Fitting an antibody to ComN

How do you grip a surface where charged groups sit right beside greasy ones? This largely helical site on competence protein ComN, from Bacillales, mixes aspartates, glutamates, arginines and lysines with exposed hydrocarbon. Burying hydrocarbon is generally favorable, but a charge stripped of its water needs a new partner.

The target sequence: MSENFNYVEMRDYIEPFLRSKHEEFQLLGIERLSIDDLWDFVLFTIEKKKADKPSRLYQLVNHVMSLSVNDYMNKLRVDMFKGTEIQLTDDLFSSFN

The starting antibody Fv: VH: QVQLQESGPGLVKPSETLSLTCTVSGFSITKNSWHWVRQAPGKGLEWLGVIDDSGNTYYNTPFTSRLTISVDTSKNQFSLKLSSVTAADTAVYYCARSYGGGLDHWGQGTLVTVSS VL: EIVLTQSPDFQSVTPKEKVTITCRASQSVYIVLHWYQQKPDQSPKLLIKHASSLQSGIPSRFSGSGSGTDFTLTINSLEAEDAATYYCQQTFQSPRTFGQGTKLEIK

All structures and outcomes here come from computation, and none has been measured. Binder residues carry H: or L: for the heavy or light chain, target residues have no prefix, and numbering is sequential along each chain. Each round is compared with the reference, the best design so far.

1. H:Ser98, in CDR-H3, hydrogen-bonds to Asp36. Is H:S98G worth synthesizing for tighter binding? No, it is predicted to bind worse. Glycine has no hydroxyl and may loosen the loop, but the variant cannot be placed reliably enough to confirm either explanation.

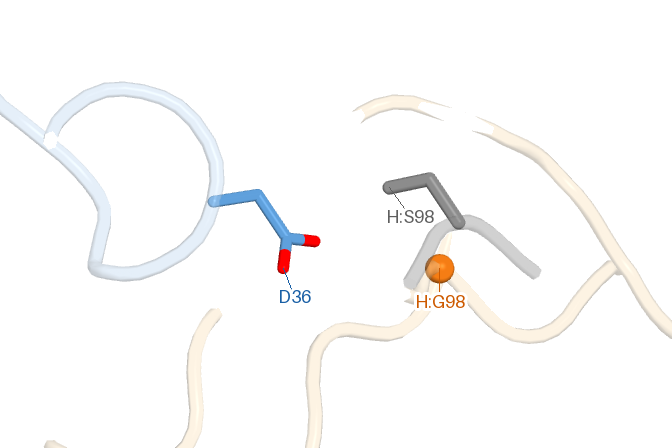
H:S98G beside Asp36, with the old side chain gray, the new one orange and target residues blue. In every panel, a dashed line is a polar contact in that particular model; the text follows the consensus of the predictions, so the two can differ.

2. L:Val32, in CDR-L1, rests against Asp40. If we introduce L:V32I, does binding go down? No, predicted binding goes up, and this becomes the reference. Isoleucine keeps the Asp40 contact and reaches Leu43, so its extra carbon probably fills spare room.

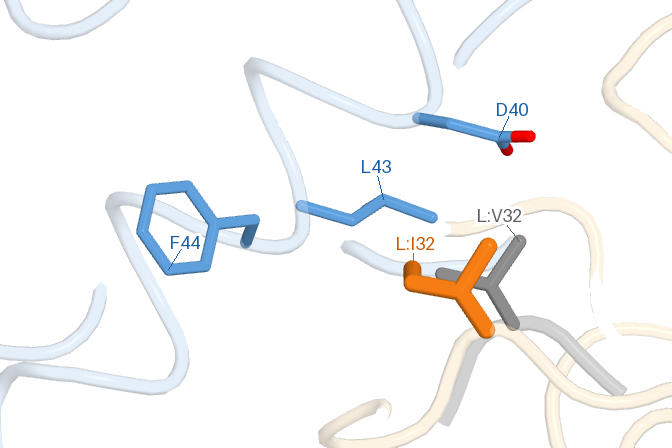
L:V32I with Asp40, Leu43 and Phe44.

3. H:Asp52 touches Ser34, H:Asn56 bonds to the Glu31 backbone and touches Arg32, and H:Tyr99 lies against Arg11 while bonding to Asp12. Does H:D52E + H:N56G + H:Y99R change the binder's hold? Yes, it is predicted to lose hold. H:Glu52 adds a bond to the Ile35 backbone and H:Arg99 pairs with Asp12, but H:Gly56 has no lasting contact, and bonds to Gln26, Arg32 and Glu9 disappear elsewhere. No single swap can be blamed.

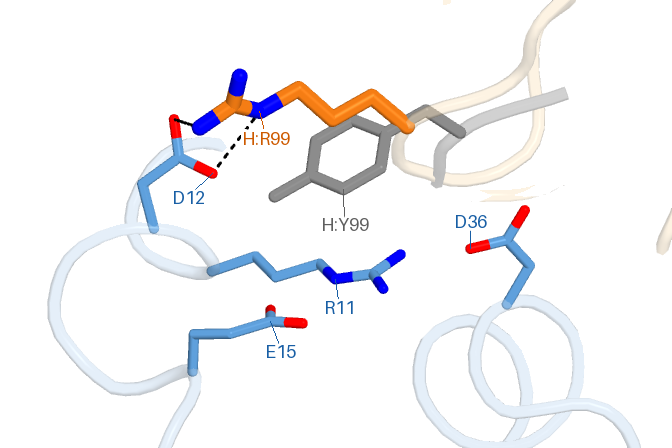
H:Y99R with Arg11, Asp12, Glu15 and Asp36.

4. L:Ile31 touches Val8 and Glu47, L:Ile32 touches Asp40 and Leu43, and L:Phe92 meets Phe44 and Lys75. Does L:I31Y + L:I32Y + L:F92Y make a better binder? No, the prediction is a far worse one. The tyrosines may crowd the interface, though without a dependable structure that is a guess.

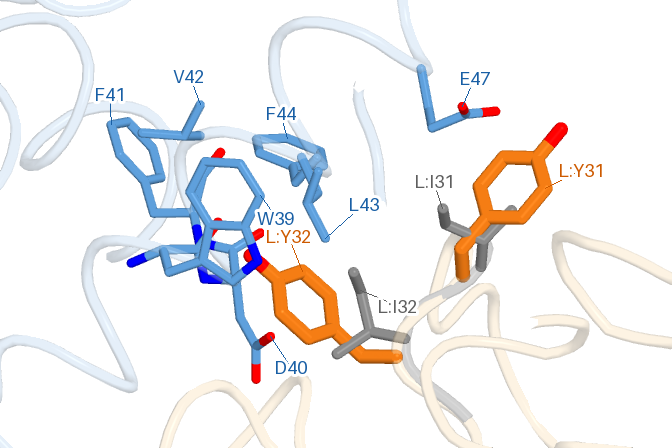
L:I32Y + L:I31Y laid onto the reference's pose, near Asp40, Leu43, Phe44 and Glu47.

5. L:Tyr30 lies across Phe44, Glu47 and Lys48. Is L:Y30R worth making for a tighter grip? No, it is expected to bind far worse. Its placement is uncertain, but arginine plausibly replaces the ring's broad surface poorly, even with a glutamate nearby.

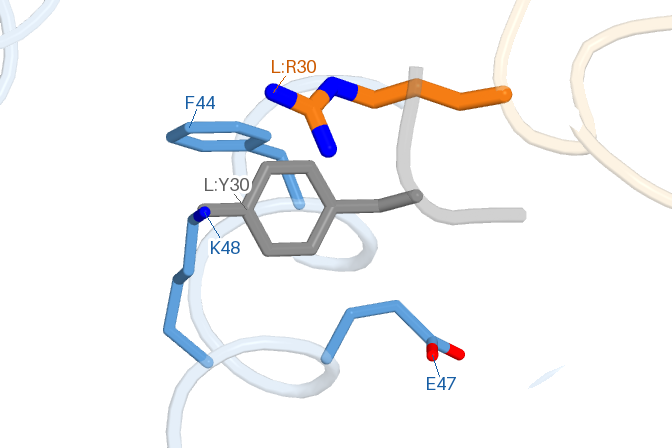
L:Y30R with Phe44, Glu47 and Lys48.

6. H:Ser54 bonds to Gln26, H:Gly101 grazes Asp36 and Asp40, and L:Ile32 touches Asp40 and Leu43. Does binding fall with H:S54T + H:G101V + L:I32N? Yes, predicted binding drops. H:Val101 presses against both aspartates, but H:Thr54 loses the Gln26 bond, L:Asn32 loses Leu43, and contacts with Arg32, Leu33 and Val8 lapse elsewhere. Any of the swaps could contribute.

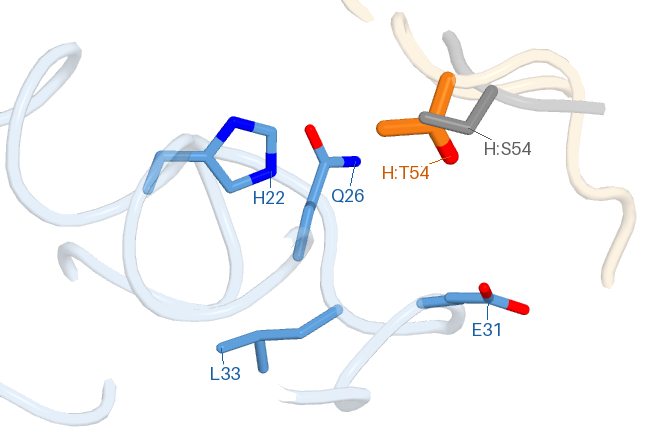
H:S54T with His22, Gln26, Glu31 and Leu33.

7. H:Ser28 has no regular partner, while H:Ser54 bonds to Gln26 and H:Gly101 skims Asp36 and Asp40. Does H:S28P + H:S54N + H:G101S hold on any differently? Not really; the prediction is about the same, and the reference stays. H:Asn54 bonds to His22 and H:Ser101 to Asp40, while H:Tyr58 loses its bond to Leu33. Gains and losses may cancel.

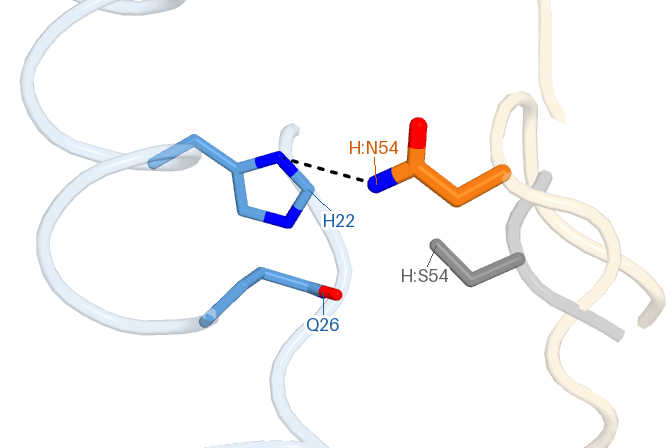
H:S54N with His22 and Gln26.

8. H:Tyr58, in CDR-H2, leans on Arg32 and bonds to the backbone of Arg32 and Leu33. Does H:Y58K improve the binder? Yes, by a large predicted margin, and it becomes the reference. Lysine keeps the Arg32 backbone bond and forms a salt bridge with Asp37. A positive charge beside this acidic stretch likely explains the gain.

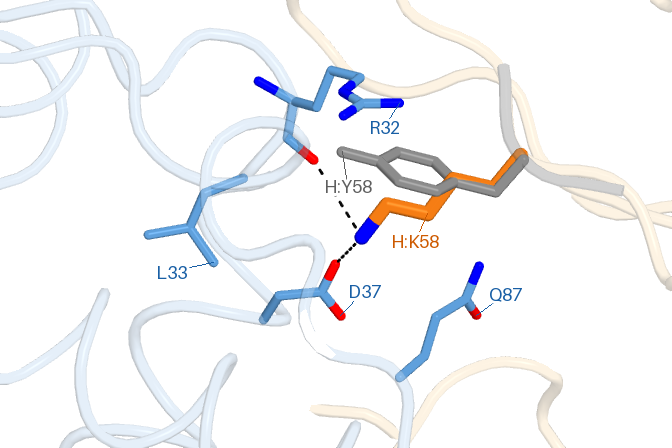
H:Y58K with Arg32, Leu33, Asp37 and Gln87.

9. H:Gly100 bonds to Asp36 through its backbone. Is H:G100I worth synthesizing for affinity? No, its computed binding is far worse. Isoleucine keeps that bond and touches Arg11, but H:Tyr99 loses Arg11 and H:Ser98 loses Asp36. The added bulk appears to displace its neighbors in CDR-H3.

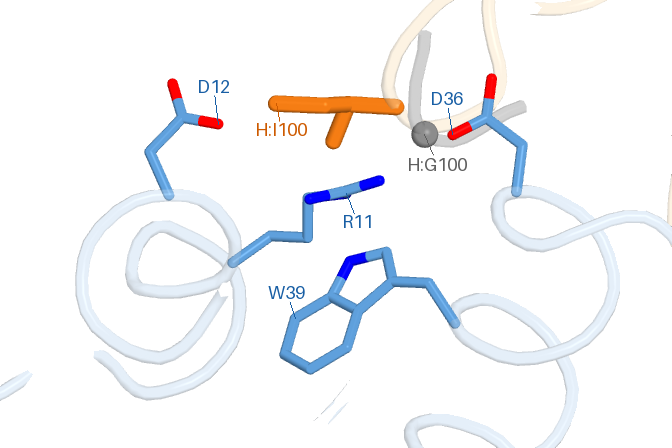
H:G100I with Arg11, Asp12, Asp36 and Trp39.

10. H:Gly101 only brushes Asp36 and Asp40. If we introduce H:G101H, does binding go down? Yes, predicted binding drops sharply. Histidine touches and hydrogen-bonds to Asp36, Trp39 and Asp40, yet L:Thr91 loses its bond to Asp40, L:Phe92 its bond to Lys75, and L:Gln93 its contact with Asp79. The ring seems to gain its contacts at the expense of CDR-L3.

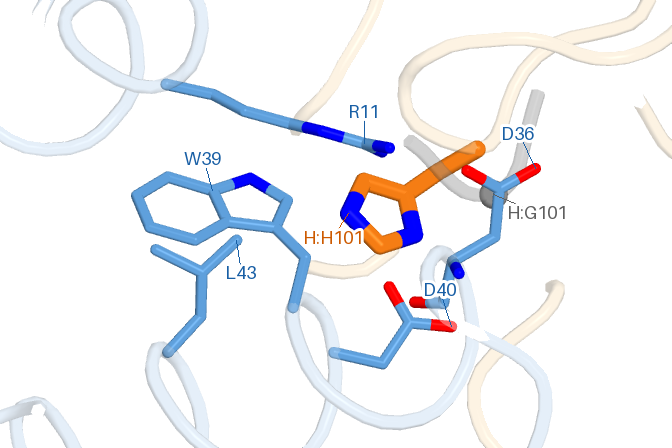
H:G101H with Arg11, Asp36, Trp39, Asp40 and Leu43.

11. H:Asp53 sits loosely by His22, Ser34 and Ile35, H:Lys58 engages Arg32 and Asp37, and H:Ser98 bonds to Asp36. Does H:D53E + H:K58L + H:S98R alter the hold? Yes, it is predicted to hold better, and all three swaps enter the reference. H:Glu53 settles against Ser34 and Ile35, bonding to the latter's backbone, while H:Leu58 has no persistent contact. H:Arg98 forms salt bridges with Asp37 and Asp40, perhaps taking over the lysine's role, though this round cannot apportion credit.

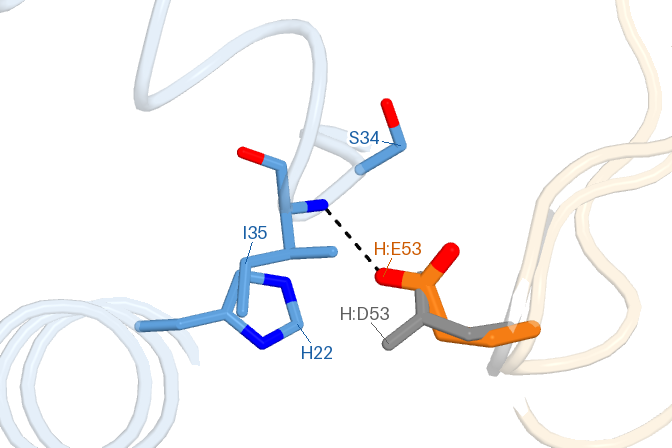
H:D53E with His22, Ser34 and Ile35.

12. L:Ile31 now nestles among Val8, Leu43 and Glu47. Does L:I31F make a better binder? No, a far worse one is predicted. Phenylalanine keeps Leu43 and Glu47 but loses Val8, while L:Tyr30 parts from Glu47 and Lys48, and L:Ile32 from Leu43. The ring probably shifts CDR-L1 out of its fit.

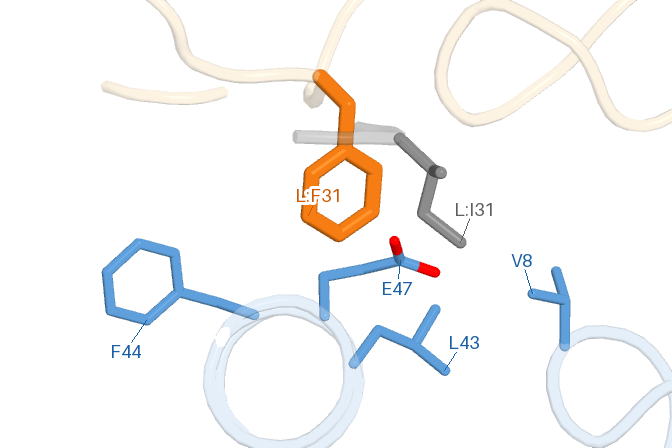
L:I31F with Val8, Leu43, Phe44 and Glu47.

13. H:Thr57 bonds through its backbone to Arg32, L:Gln27 scarcely reaches Lys82, and L:Phe92 lies against Phe44 and Lys75. Is H:T57D + L:Q27D + L:F92A worth making for tighter binding? No, it is expected to bind far worse. H:Asp57 adds a salt bridge with Arg32 and L:Asp27 stays peripheral, while L:Ala92 retains only the backbone bond to Lys75. Contacts with Val8 and Asp79 also go. The missing ring is a plausible cause, but is not tested alone.

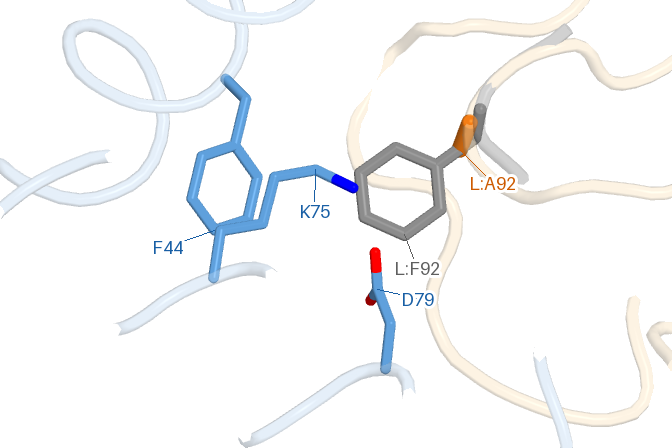
L:F92A with Phe44, Lys75 and Asp79.

14. H:Arg98 lies along Asp36 and pairs with Asp37 and Asp40. Does H:R98S lower binding? Yes, computed binding drops. Serine bonds to Asp36 but cannot replace the salt bridges, and CDR-H2 loses packing against Ser34 and Arg32. This single swap shows that arginine contributes in the reference, probably through its charge and reach.

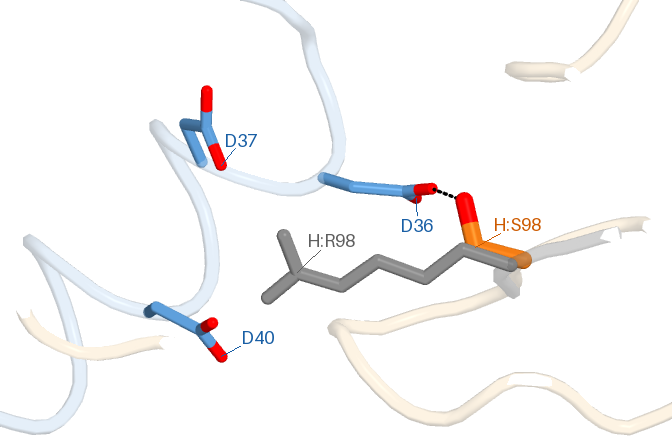
H:R98S with Asp36, Asp37 and Asp40.

15. H:Asp52 rests against Ser34. Does the binder hold differently with H:D52N? Yes, its modelled hold improves, making this the reference. Asparagine keeps Ser34 and bonds to the backbone of Glu31 and Leu33. H:Asn32 gains a bond to Asp36 and H:Asn56 packs against Glu31, although L:Ile32 slips from Leu43. Either the new bonds or shedding a negative charge near an acidic surface could help.

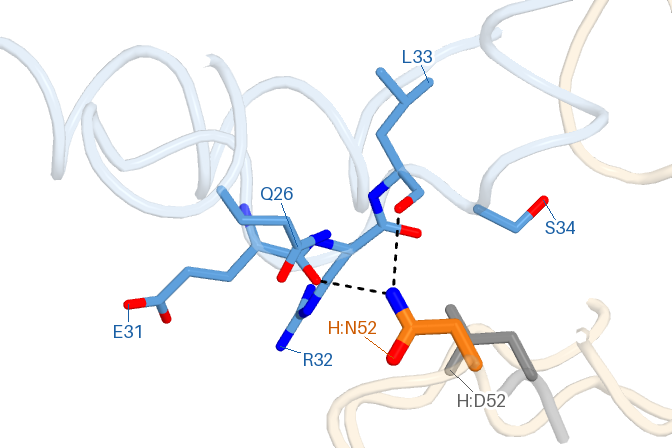
H:D52N with Gln26, Glu31, Arg32, Leu33 and Ser34.

16. H:Asn52 touches Ser34 and bonds to the Glu31 and Leu33 backbone. Does H:N52M make a better binder? No, it is predicted to be about the same, so the reference stays. Methionine lies along Arg32, Leu33 and Ser34 as nearby hydrogen bonds rearrange. Since such different neutral side chains do equally well, losing the aspartate's charge may matter more than asparagine's particular bonds.

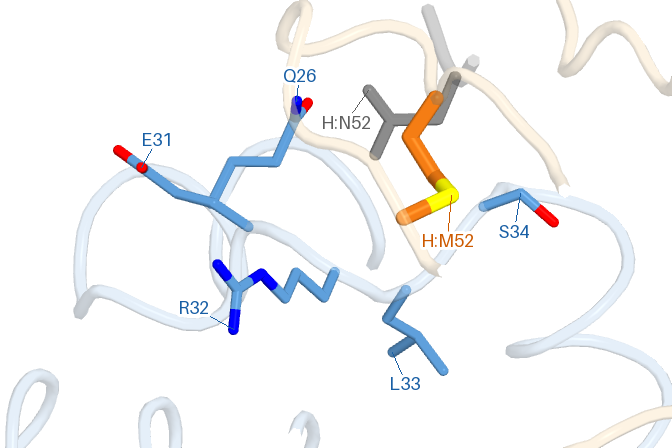
H:N52M with Gln26, Glu31, Arg32, Leu33 and Ser34.

The highest-ranked variant is that of round 15, which differs from the start by H:D52N + H:D53E + H:Y58L + H:S98R + L:V32I. It is predicted to bind far better than the start, and its interface is modelled with confidence.

Its sequence: VH: QVQLQESGPGLVKPSETLSLTCTVSGFSITKNSWHWVRQAPGKGLEWLGVINESGNTLYNTPFTSRLTISVDTSKNQFSLKLSSVTAADTAVYYCARRYGGGLDHWGQGTLVTVSS VL: EIVLTQSPDFQSVTPKEKVTITCRASQSVYIILHWYQQKPDQSPKLLIKHASSLQSGIPSRFSGSGSGTDFTLTINSLEAEDAATYYCQQTFQSPRTFGQGTKLEIK

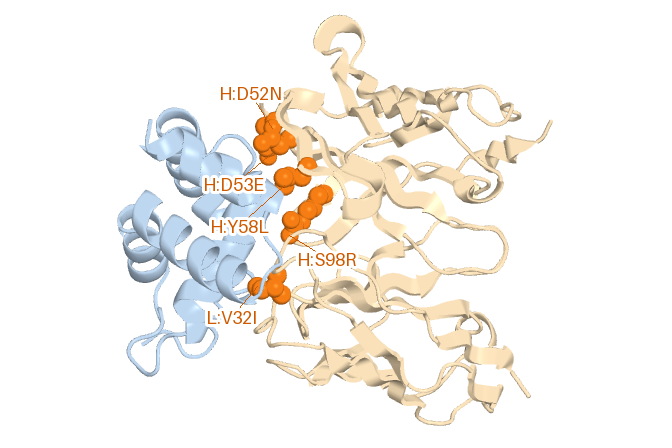
The whole final complex, with ComN pale blue, the binder pale orange and side chains that differ from the start as orange spheres.

The predictions favor positive charge facing the acidic stretch of Asp36, Asp37 and Asp40. H:Arg98 supplies it in the final design, alongside L:Arg96, and H:Lys58 does so in an earlier reference. Beside the target loop from Glu31 to Ser34, they favor a neutral residue at H:52, either asparagine or methionine, with the surrounding CDR-H2 residues bonding to the target's backbone.

On the patch around Val8, Leu43 and Phe44, they favor isoleucine at L:31 and L:32 and keeping the ring of L:Tyr30. L:Phe92 also looks worth keeping, though that evidence comes only from combined swaps.

They disfavor glycine at H:98, an aromatic ring at L:31, and bulk at H:100 or H:101, where glycine serves well. Avoid enlarging a side chain merely to add contacts, because on this surface its neighbors can lose theirs.